Student: One residue of this target catches my eye: an arginine in a loop close to the start of its chain, the second of two in a row. It carries a positive charge right where the binder sits. Here are the two chains.
Target sequence: MGLRRYELLIGKKTLIIGGVGSGKTRLTAEILRGLMDRMGSLTLMDFAPGRGGVGLPLSSYINIGCVRPEGLHAPRIEGRDAEEVLRLARDNEEKIRPILISFLSKPTDALVINDLTIYLHSGDLELLLKCIDSSKTFIGNAYYGKDFDDKGSGLNERERFLVEKLMKMMDLVIKMS
Starting binder sequence: KTLTFTFNDKEFKEAIDLLLELIEFYDKAKENKKDTKLEKYWKKKIKKLIKEIKSKGFEIEEN

Predicted complex (target, then binder):
Amino acid sequence: MGLRRYELLIGKKTLIIGGVGSGKTRLTAEILRGLMDRMGSLTLMDFAPGRGGVGLPLSSYINIGCVRPEGLHAPRIEGRDAEEVLRLARDNEEKIRPILISFLSKPTDALVINDLTIYLHSGDLELLLKCIDSSKTFIGNAYYGKDFDDKGSGLNERERFLVEKLMKMMDLVIKMS
Amino acid sequence: KTLTFTFNDKEFKEAIDLLLELIEFYDKAKENKKDTKLEKYWKKKIKKLIKEIKSKGFEIEEN
């Protein structure tokens, strides 16, 4: 795998999707290692909750300018019922929203986001799209699977709908199966 | 105009190599859209590579 070949992704919007254990984070990290010195200014946002096997953090692969909020939840794992699932999703959104707003006020040439569905569970796709569109190069990954019981919260349907909408706004979608 | 490439149970390295090659062909077609013969040449290579990708069991879609 040649390092220079990932330069073909510069100037494009790339979304990597897949289920639990599909390799979406590993691929994101591999691409980032190949490109991090070639993309100009870079913001790396890591929204992985960090609970073993569910949403691996990029920080374990990459030691550069990473923005990672503390205390992010995996709502469908941690929530005991629909109300708790939705509350945890809202808590995630409240922690992530200022990061997106701050990025939009002073964007970098490249934006890399790990586990962006953690925001979309309760967040605003339009705010996310504004951040993506403010960068020259976007690389992000998103959960897209059927692994979780949302406990009647509606989170699964919202997540899938918003990810599918986001896919249509990308230049490239890599679907890990 | 979204290109969707699905990795299945095939080797990850091969899948990435094919994807990057396909992206390069799309870029070449785009760079040459004012030269009808060159654009047609690259579009033919894209079509051929998509057939190869599918024959190896990968999924590819253009929107």
């Amino acid at each position: 795998m040649g390092l220079r070949r990932y330069e073909l992704l510069i100037g494009k919007k790339t979304l990597i999707i897949g289920g639990v254990g599909s390799g979406k984070t590993r691929l994101t990290a591999e691409i980032l290692r190949g490109l991090m010195d070639r993309m100009g200014s870079l913001t790396l946002m890591d929204f992985a909750p960090g609970r073993g096997g569910v949403g691996l953090p990029l920080s374990s692969y990459i030691n550069i300018g990473c923005v990672r909020p503390e205390g992010l939840h995996a709502p469908r794992i941690e929530g005991r019922d629909a109300e708790e699932v939705l509350r945890l999703a809202r808590d995630n959104e409240e922690k992530i929203r200022p990061i997106l707003i701050s990025f939009l006020s002073k964007p970098t040439d490249a934006l890399v986001i790990n586990d962006l569905t953690i925001y979309l569970h309760s967040g605003d796709l339009e705010l996310l799209l504004k951040c993506i569109d403010s960068s020259k190069t976007f690389i992000g990954n998103a959960y897209y699977g059927k692994d979780f019981d949302d406990k009647g919260s509606g989170l699964n349907e919202r997540e899938r709908f918003l990810v599918e909408k986001l896919m249509k706004m990308m230049d490239l979608v890599i679907k890990m199966s | 105009k979204t290109l969707t490439f699905t990795f299945n149970d095939k080797e990850f390295k091969e899948a990435i190599d094919l994807l990057l090659e396909l992206i390069e062909f799309y870029d070449k077609a785009k760079e040459n859209k004012k030269d009808t013969k060159l654009e047609k040449y690259w579009k033919k290579k894209i079509k051929k590579l998509i057939k190869e990708i599918k024959s190896k069991g990968f999924e590819i879609e253009e929107n």
What is the target, and how does the binder meet it?

Tutor: The target is a Helicase HerA central domain-containing protein from the TACK group, and the binder is a 63-residue minibinder. Everything we discuss, structures and outcomes alike, comes from a structure prediction model, and no experiment has tested it.

The arginine you noticed is the target's Arg5, and in the starting model the binder's Asp17 forms a salt bridge with it. Two parts of the binder do the work. Its first strand, residues 2 to 7, pairs backbone to backbone with the target strand running from Leu172 to Ser177. Its first helix lays Phe12, Ile16, Leu19 and Leu20 over target residues such as Tyr6, Leu8 and Leu27, while Asp27 forms a salt bridge with Lys12.

Student: Trial 1 combines T4I, on the first strand, with D9S, in the loop after it. Which direction does the predicted affinity for the target move with T4I and D9S?

Tutor: Upward, so both substitutions are carried forward. Thr4 already packs against the target's Val173, and Ile4 keeps that contact with a larger, greasier side chain, which probably suits valine better. Asp9 has no steady contact, and Ser9 only grazes Ser22 and Ser177. On the helix, Lys13, Ile16 and Asp17 now reach the target's Arg4. The two substitutions came together, so neither can claim the gain.

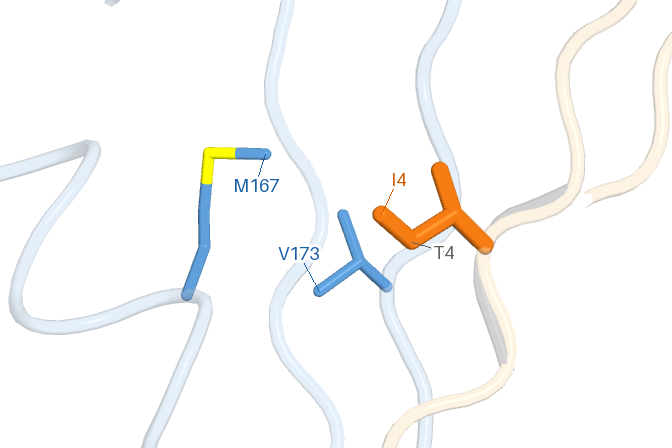
T4I on the binder, with the old side chain in gray, the new one in orange and the target's Met167 and Val173 in blue. Dashes in these pictures mark polar contacts in a single prediction; the text counts only contacts that most of the models share.

Student: Trial 2 pairs N8E, at the end of the strand, with K13D, on the first helix. Is the predicted binding of the binder to the target lower or higher after N8E and K13D?

Tutor: Higher, and the working design takes on both. Lys13 rests against the target's Arg4, positive beside positive. Asp13 reverses the charge and forms a salt bridge with Arg4, a likely reason for the gain. Residue 8 just grazes Ser177 before and after, though its share isn't isolated.

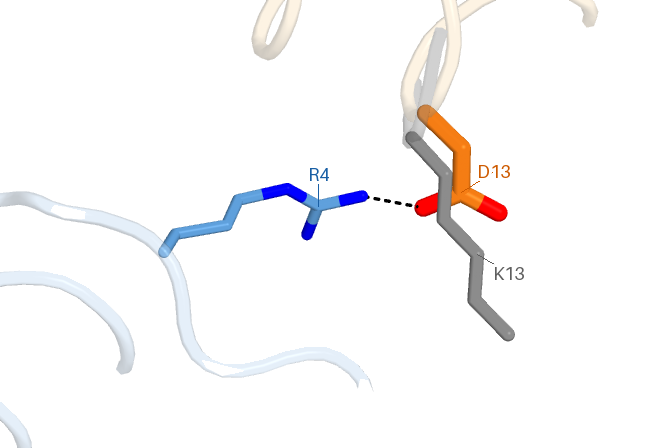
K13D on the binder, beside the target's Arg4.

Student: Trial 3 has F5L, in the middle of the strand, and D13Q, on the helix. Answer with up, down, or flat: how does the F5L and D13Q variant affect predicted binding?

Tutor: Down, so the working design stays as it was. Leu5 keeps the backbone pairing with the target's Val173 and Lys175, which doesn't depend on the side chain's identity. Gln13 has no charge, so the salt bridge with Arg4 gives way to a glancing touch on Met1 and Arg4. That lost charge pairing may explain the drop, but the swap of Phe5 for a smaller, non-aromatic side chain can't be ruled out.

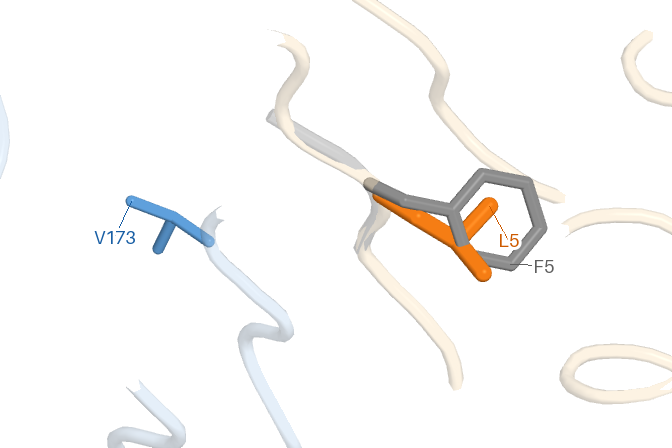
F5L on the binder, with the target's Val173.

Student: Trial 4 brings T6A, on the strand, and Y26M, further along the first helix. Rate T6A with Y26M as positive, negative, or null for predicted affinity.

Tutor: Positive, most likely, and both substitutions join the working design. Ala6 still packs on the target's Lys175, as Thr6 did, and residue 26 has no steady target contact either way. The contacts don't explain the improvement, and nothing here separates the two.

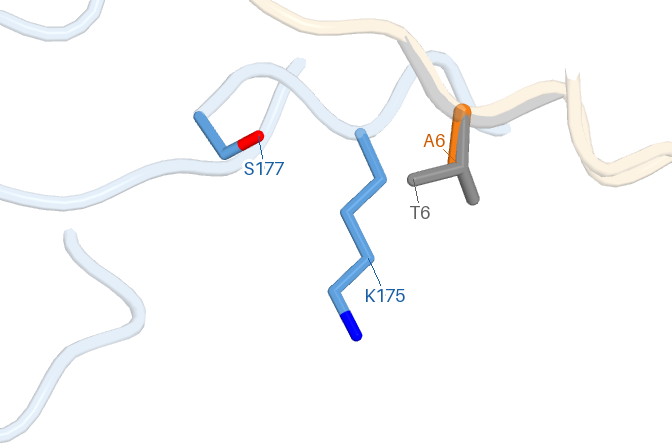
T6A on the binder, with the target's Lys175 and Ser177.

Student: Trial 5 makes two small changes to acidic residues on the first helix: D13E and E24D. In the working design, Asp13 bridges to Arg4 and Glu24 to Arg5. Summarise the predicted binding consequence of the D13E and E24D variant for the target.

Tutor: Reduced binding, so neither is kept. The charges are unchanged, but Glu13 loses its steady contact with Arg4, and Asp24 loses its salt bridge with Arg5 and only grazes Leu8. Asp17 lets go of Arg4 too. The different side-chain lengths may be what upsets these pairings, but the trial doesn't show which substitution matters.

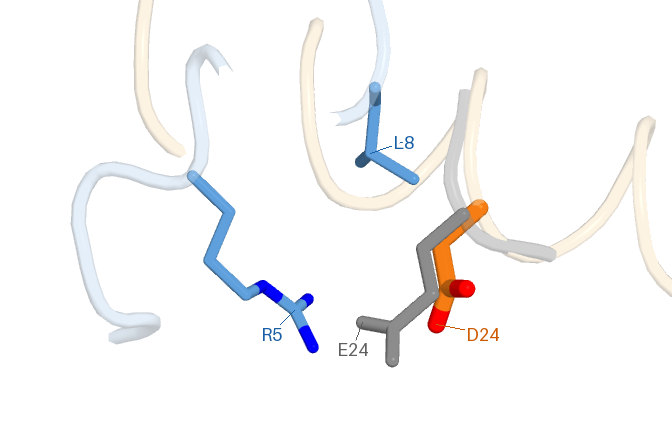
E24D on the binder, as modelled in trial 5, with the target's Arg5 and Leu8.

Student: Trial 6 tries E24D again, this time with T2I at the start of the strand. How would you characterise the impact of T2I and E24D on the predicted bound state?

Tutor: The bound state is essentially unaltered, and the working design stays put. Thr2's side chain hydrogen-bonds to the backbone of the target's Met170. Ile2 can't do that, but it packs on Lys168 and Met170, which may compensate. Asp24 keeps both the salt bridge with Arg5 and the packing on Leu8.

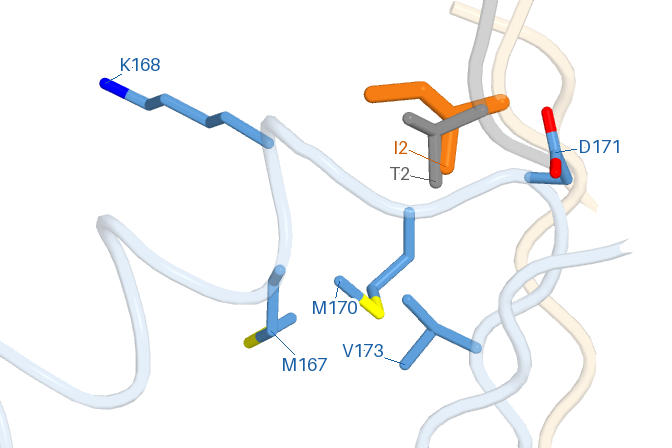
T2I on the binder, with the target's Met167, Lys168, Met170, Asp171 and Val173.

Student: Trial 7 has E24D once more, now beside K56R on the second helix. Which direction does the predicted affinity for the target move with E24D and K56R?

Tutor: Nowhere; it stays put, and so does the working design. Asp24 again holds Arg5 and Leu8. Residue 56 has no steady target contact as lysine or as arginine, and its positive charge is the same. With E24D level in two pairings, D13E becomes the likelier culprit in trial 5, though it hasn't been tested alone.

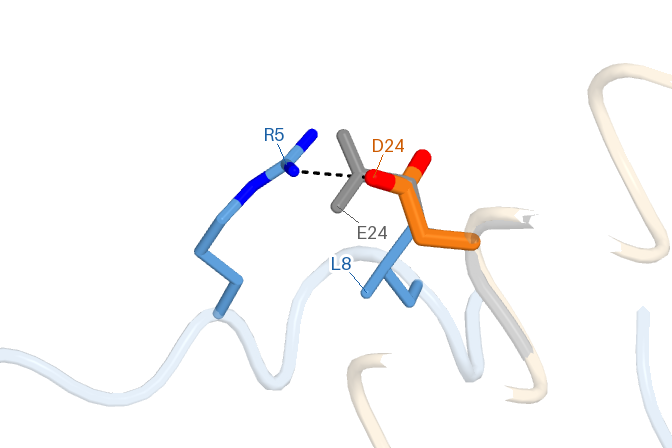
E24D on the binder, as modelled in trial 7, with the target's Arg5 and Leu8.

Student: Trial 8 combines I16M, on the face of the first helix, with E59K, on the binder's second strand. Is the predicted binding of the binder to the target lower or higher after I16M and E59K?

Tutor: Neither; essentially the same, so nothing is carried forward. Ile16 packs on the target's Arg4, Tyr6 and Leu27. Met16 keeps Arg4 and Leu27 and exchanges Tyr6 for Ile174. One greasy side chain replaces another, which plausibly explains the level result. Residue 59 makes no steady target contact in either form.

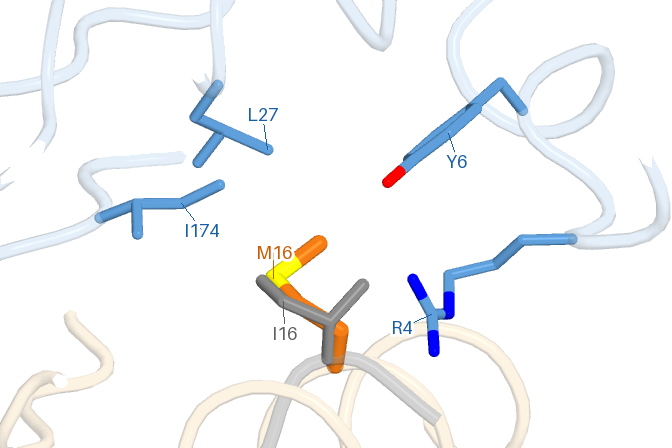
I16M on the binder, with the target's Arg4, Tyr6, Leu27 and Ile174.

Student: Trial 9 changes two more helix positions, L20E and D27S. Leu20 packs on Arg4, Tyr6 and Leu8, and Asp27 bridges to Lys12. Answer with up, down, or flat: how does the L20E and D27S variant affect predicted binding?

Tutor: Down, and by a large margin, so the working design is unchanged. Glu20 does gain a salt bridge with Arg5, and its side chain hydrogen-bonds to the backbone of Tyr6. But the packing on Leu8 is gone, and Ser27, which has no charge, loses the bridge to Lys12. Asp13 also drops its bridge to Arg4. Putting a charge in a greasy spot is a plausible cause, with the loss of Asp27 as a possible partner.

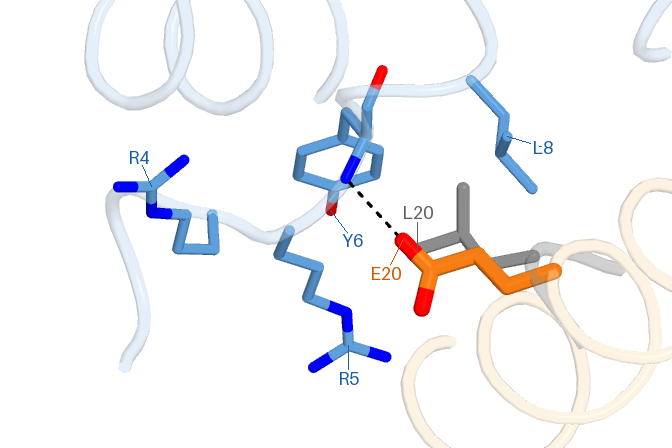
L20E on the binder, with the target's Arg4, Arg5, Tyr6 and Leu8.

Student: Trial 10 has E8K, at the end of the strand, and E24A, on the helix. Rate E8K with E24A as positive, negative, or null for predicted affinity.

Tutor: Null, most likely, and the working design remains. Lys8 grazes Ser177 just as Glu8 does. Ala24 has no charge to offer Arg5, so that salt bridge disappears, while the packing on Leu8 survives. The bridge therefore seems to add little to the prediction, unless E8K hides a loss.

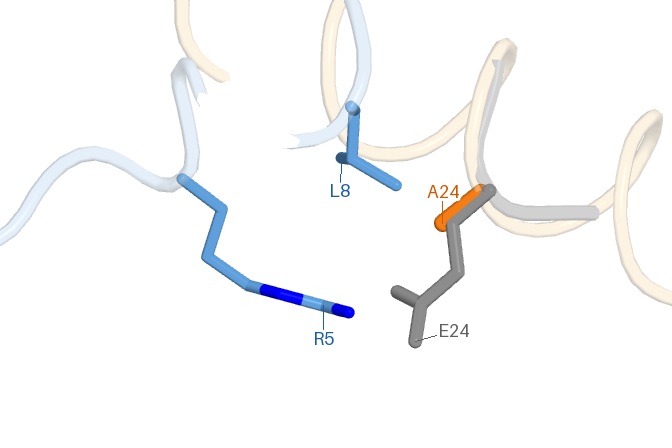
E24A on the binder, with the target's Arg5 and Leu8.

Student: Trial 11 returns to two positions we've met, with F5M and D13F. Summarise the predicted binding consequence of the F5M and D13F variant for the target.

Tutor: Strongly reduced binding, so the working design stands. Met5 keeps the backbone pairing with Val173 and Lys175. Phe13 packs on Arg4 but has no negative charge, so the salt bridge is lost, which probably contributes. Whether losing Phe5's aromatic ring also counts can't be told from this pair.

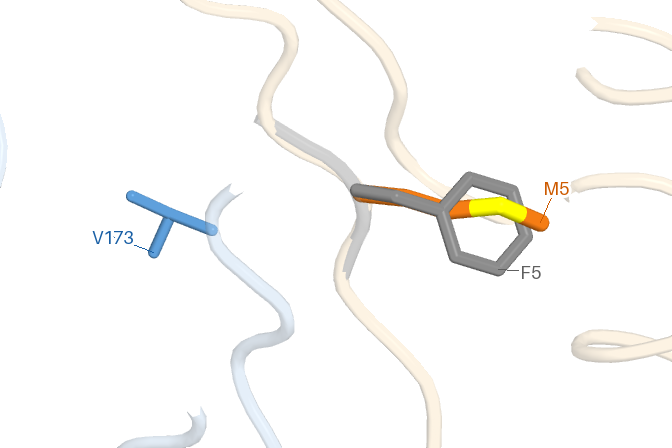
F5M on the binder, with the target's Val173.

Student: Trial 12 changes two strand residues, I4A and F7W. Ile4 packs on Val173, and Phe7 packs on Ile174 and Met176 while its backbone pairs with Lys175 and Ser177. How would you characterise the impact of I4A and F7W on the predicted bound state?

Tutor: The bound state is badly destabilised, and neither substitution is kept. The whole binder shifts in the model. Ala4 and Trp7 both end up without steady target contact, and Thr2 and Leu3 lose their hold on Met170 and Asp171. Tryptophan's bulk may not fit where phenylalanine did, but Ala4 also offers much less grease, so the blame is shared.

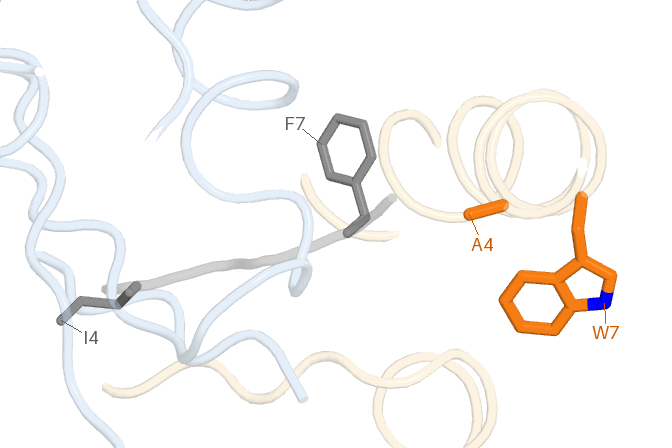
I4A and F7W, with the old binder laid onto the new pose; no target residue is close enough to be drawn.

Student: Trial 13 sets T2N, on the strand, beside F12L, at the start of the helix. Which direction does the predicted affinity for the target move with T2N and F12L?

Tutor: Nowhere; it stays put, and the working design does too. Asn2 is polar like threonine, and its side chain hydrogen-bonds to the backbone of both Met167 and Met170. Phe12 packs on Leu27, Glu30 and Met176, whereas the smaller Leu12 only brushes Arg4, Leu27 and Met176. A gain at one position could be hiding a loss at the other.

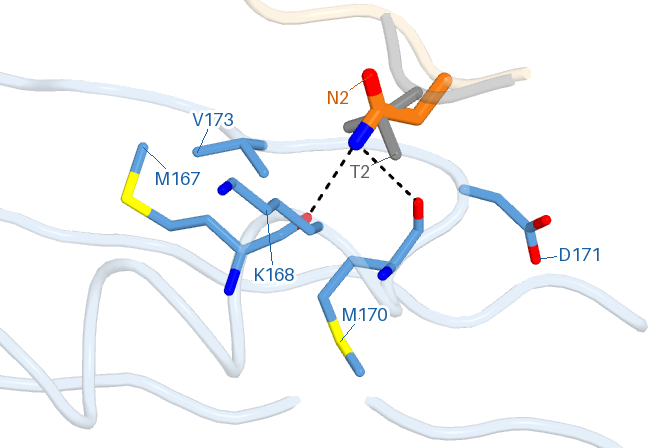
T2N on the binder, with the target's Met167, Lys168, Met170, Asp171 and Val173.

Student: Trial 14 combines F5H, on the strand, with E24Q, on the helix. Is the predicted binding of the binder to the target lower or higher after F5H and E24Q?

Tutor: Much lower, so the working design holds. The binder shifts again, and His5 loses the backbone pairing with Val173 and Lys175. Gln24, now uncharged, only skims Arg5 and Leu8. Since E24A also lost the Arg5 bridge and came out level, F5H is the likelier cause, perhaps because histidine is more polar than phenylalanine.

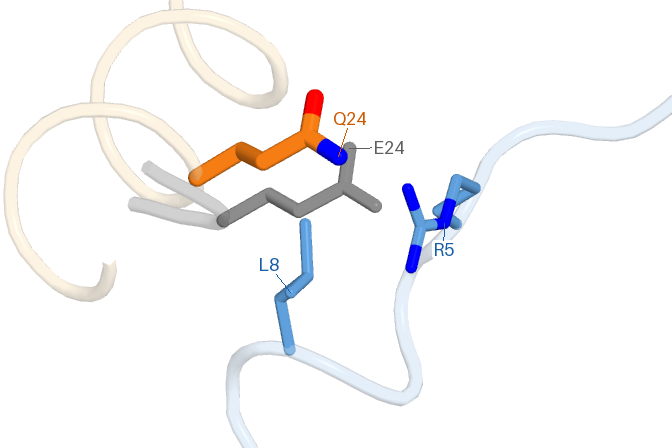
E24Q on the binder, with the target's Arg5 and Leu8.

Student: Trial 15 has F7T, on the strand, and D13E, on the helix. Answer with up, down, or flat: how does the F7T and D13E variant affect predicted binding?

Tutor: Down, and the working design stays. Thr7 keeps the backbone bonds to Lys175 and Ser177 but loses the packing on Ile174 and Met176, as expected of a smaller, more polar side chain. Glu13 does bridge to Arg4 this time, but it also sits close to the target's Glu30, negative near negative. Either change could contribute.

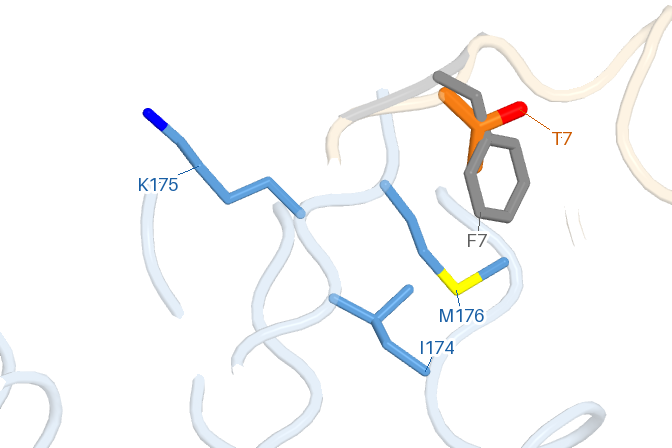
F7T on the binder, with the target's Ile174, Lys175 and Met176.

Student: Trial 16 puts T2R at the start of the strand and K56R on the second helix. Rate T2R with K56R as positive, negative, or null for predicted affinity.

Tutor: Null, most likely, so neither is adopted. Arg2's side chain hydrogen-bonds to the backbone of Lys168 and packs on that residue, in place of Thr2's contacts with Met170. One polar contact replaces another, which may be why little changes. Residue 56 still stays clear of the target.

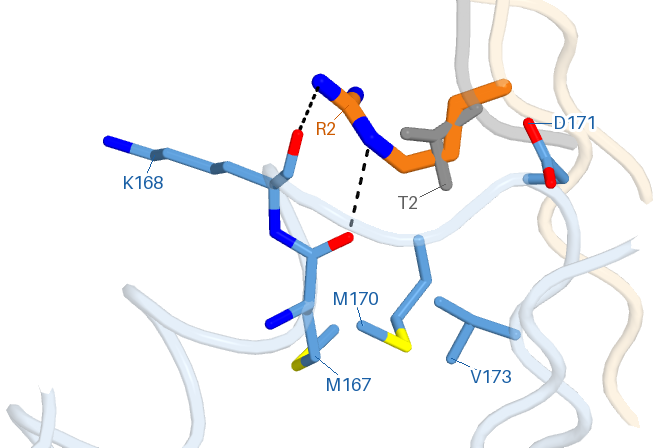
T2R on the binder, with the target's Met167, Lys168, Met170, Asp171 and Val173.

Student: Which design is the overall best, then?

Tutor: The one reached in trial 4, carrying T4I, D9S, N8E, K13D, T6A and Y26M. It is predicted to bind far better than the starting design.
Final binder sequence: KTLIFAFESKEFDEAIDLLLELIEFMDKAKENKKDTKLEKYWKKKIKKLIKEIKSKGFEIEEN

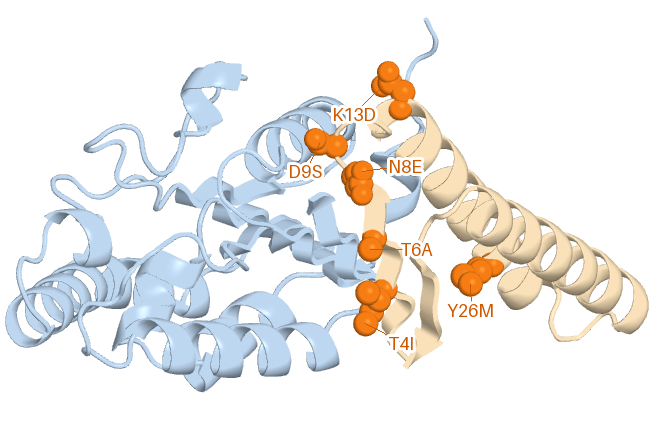
The whole final complex, with the target in pale blue, the binder in pale orange and the side chains that differ from the start as orange spheres.

Student: What does this target want from a binder?

Tutor: The predictions favor a strand that pairs with target residues 171 to 177 and carries greasy side chains at the right places. Position 4 favors isoleucine, against Val173. Position 7 favors phenylalanine, against Ile174 and Met176; both tryptophan and threonine came with losses. Phenylalanine also looks best at position 5, where leucine, methionine and histidine all came with losses, but always alongside another substitution. Alanine at position 6 came with a gain that the contacts don't explain.

On the helix, position 20 favors a greasy residue such as leucine, near Tyr6 and Leu8. Position 16 accepts isoleucine or methionine, and position 12 may accept leucine for phenylalanine. Position 13 favors aspartate, facing Arg4; glutamine, glutamate and phenylalanine there all came with losses, again never alone. Asp27, opposite Lys12, is worth keeping, though its own weight is unproven.

Positions 2 and 24 look forgiving. What to avoid is a positive charge facing Arg4, a charge in the greasy patch around Leu20, and polar or poorly fitting side chains at positions 5 and 7. And a new salt bridge, as L20E shows, need not repay the packing it replaces.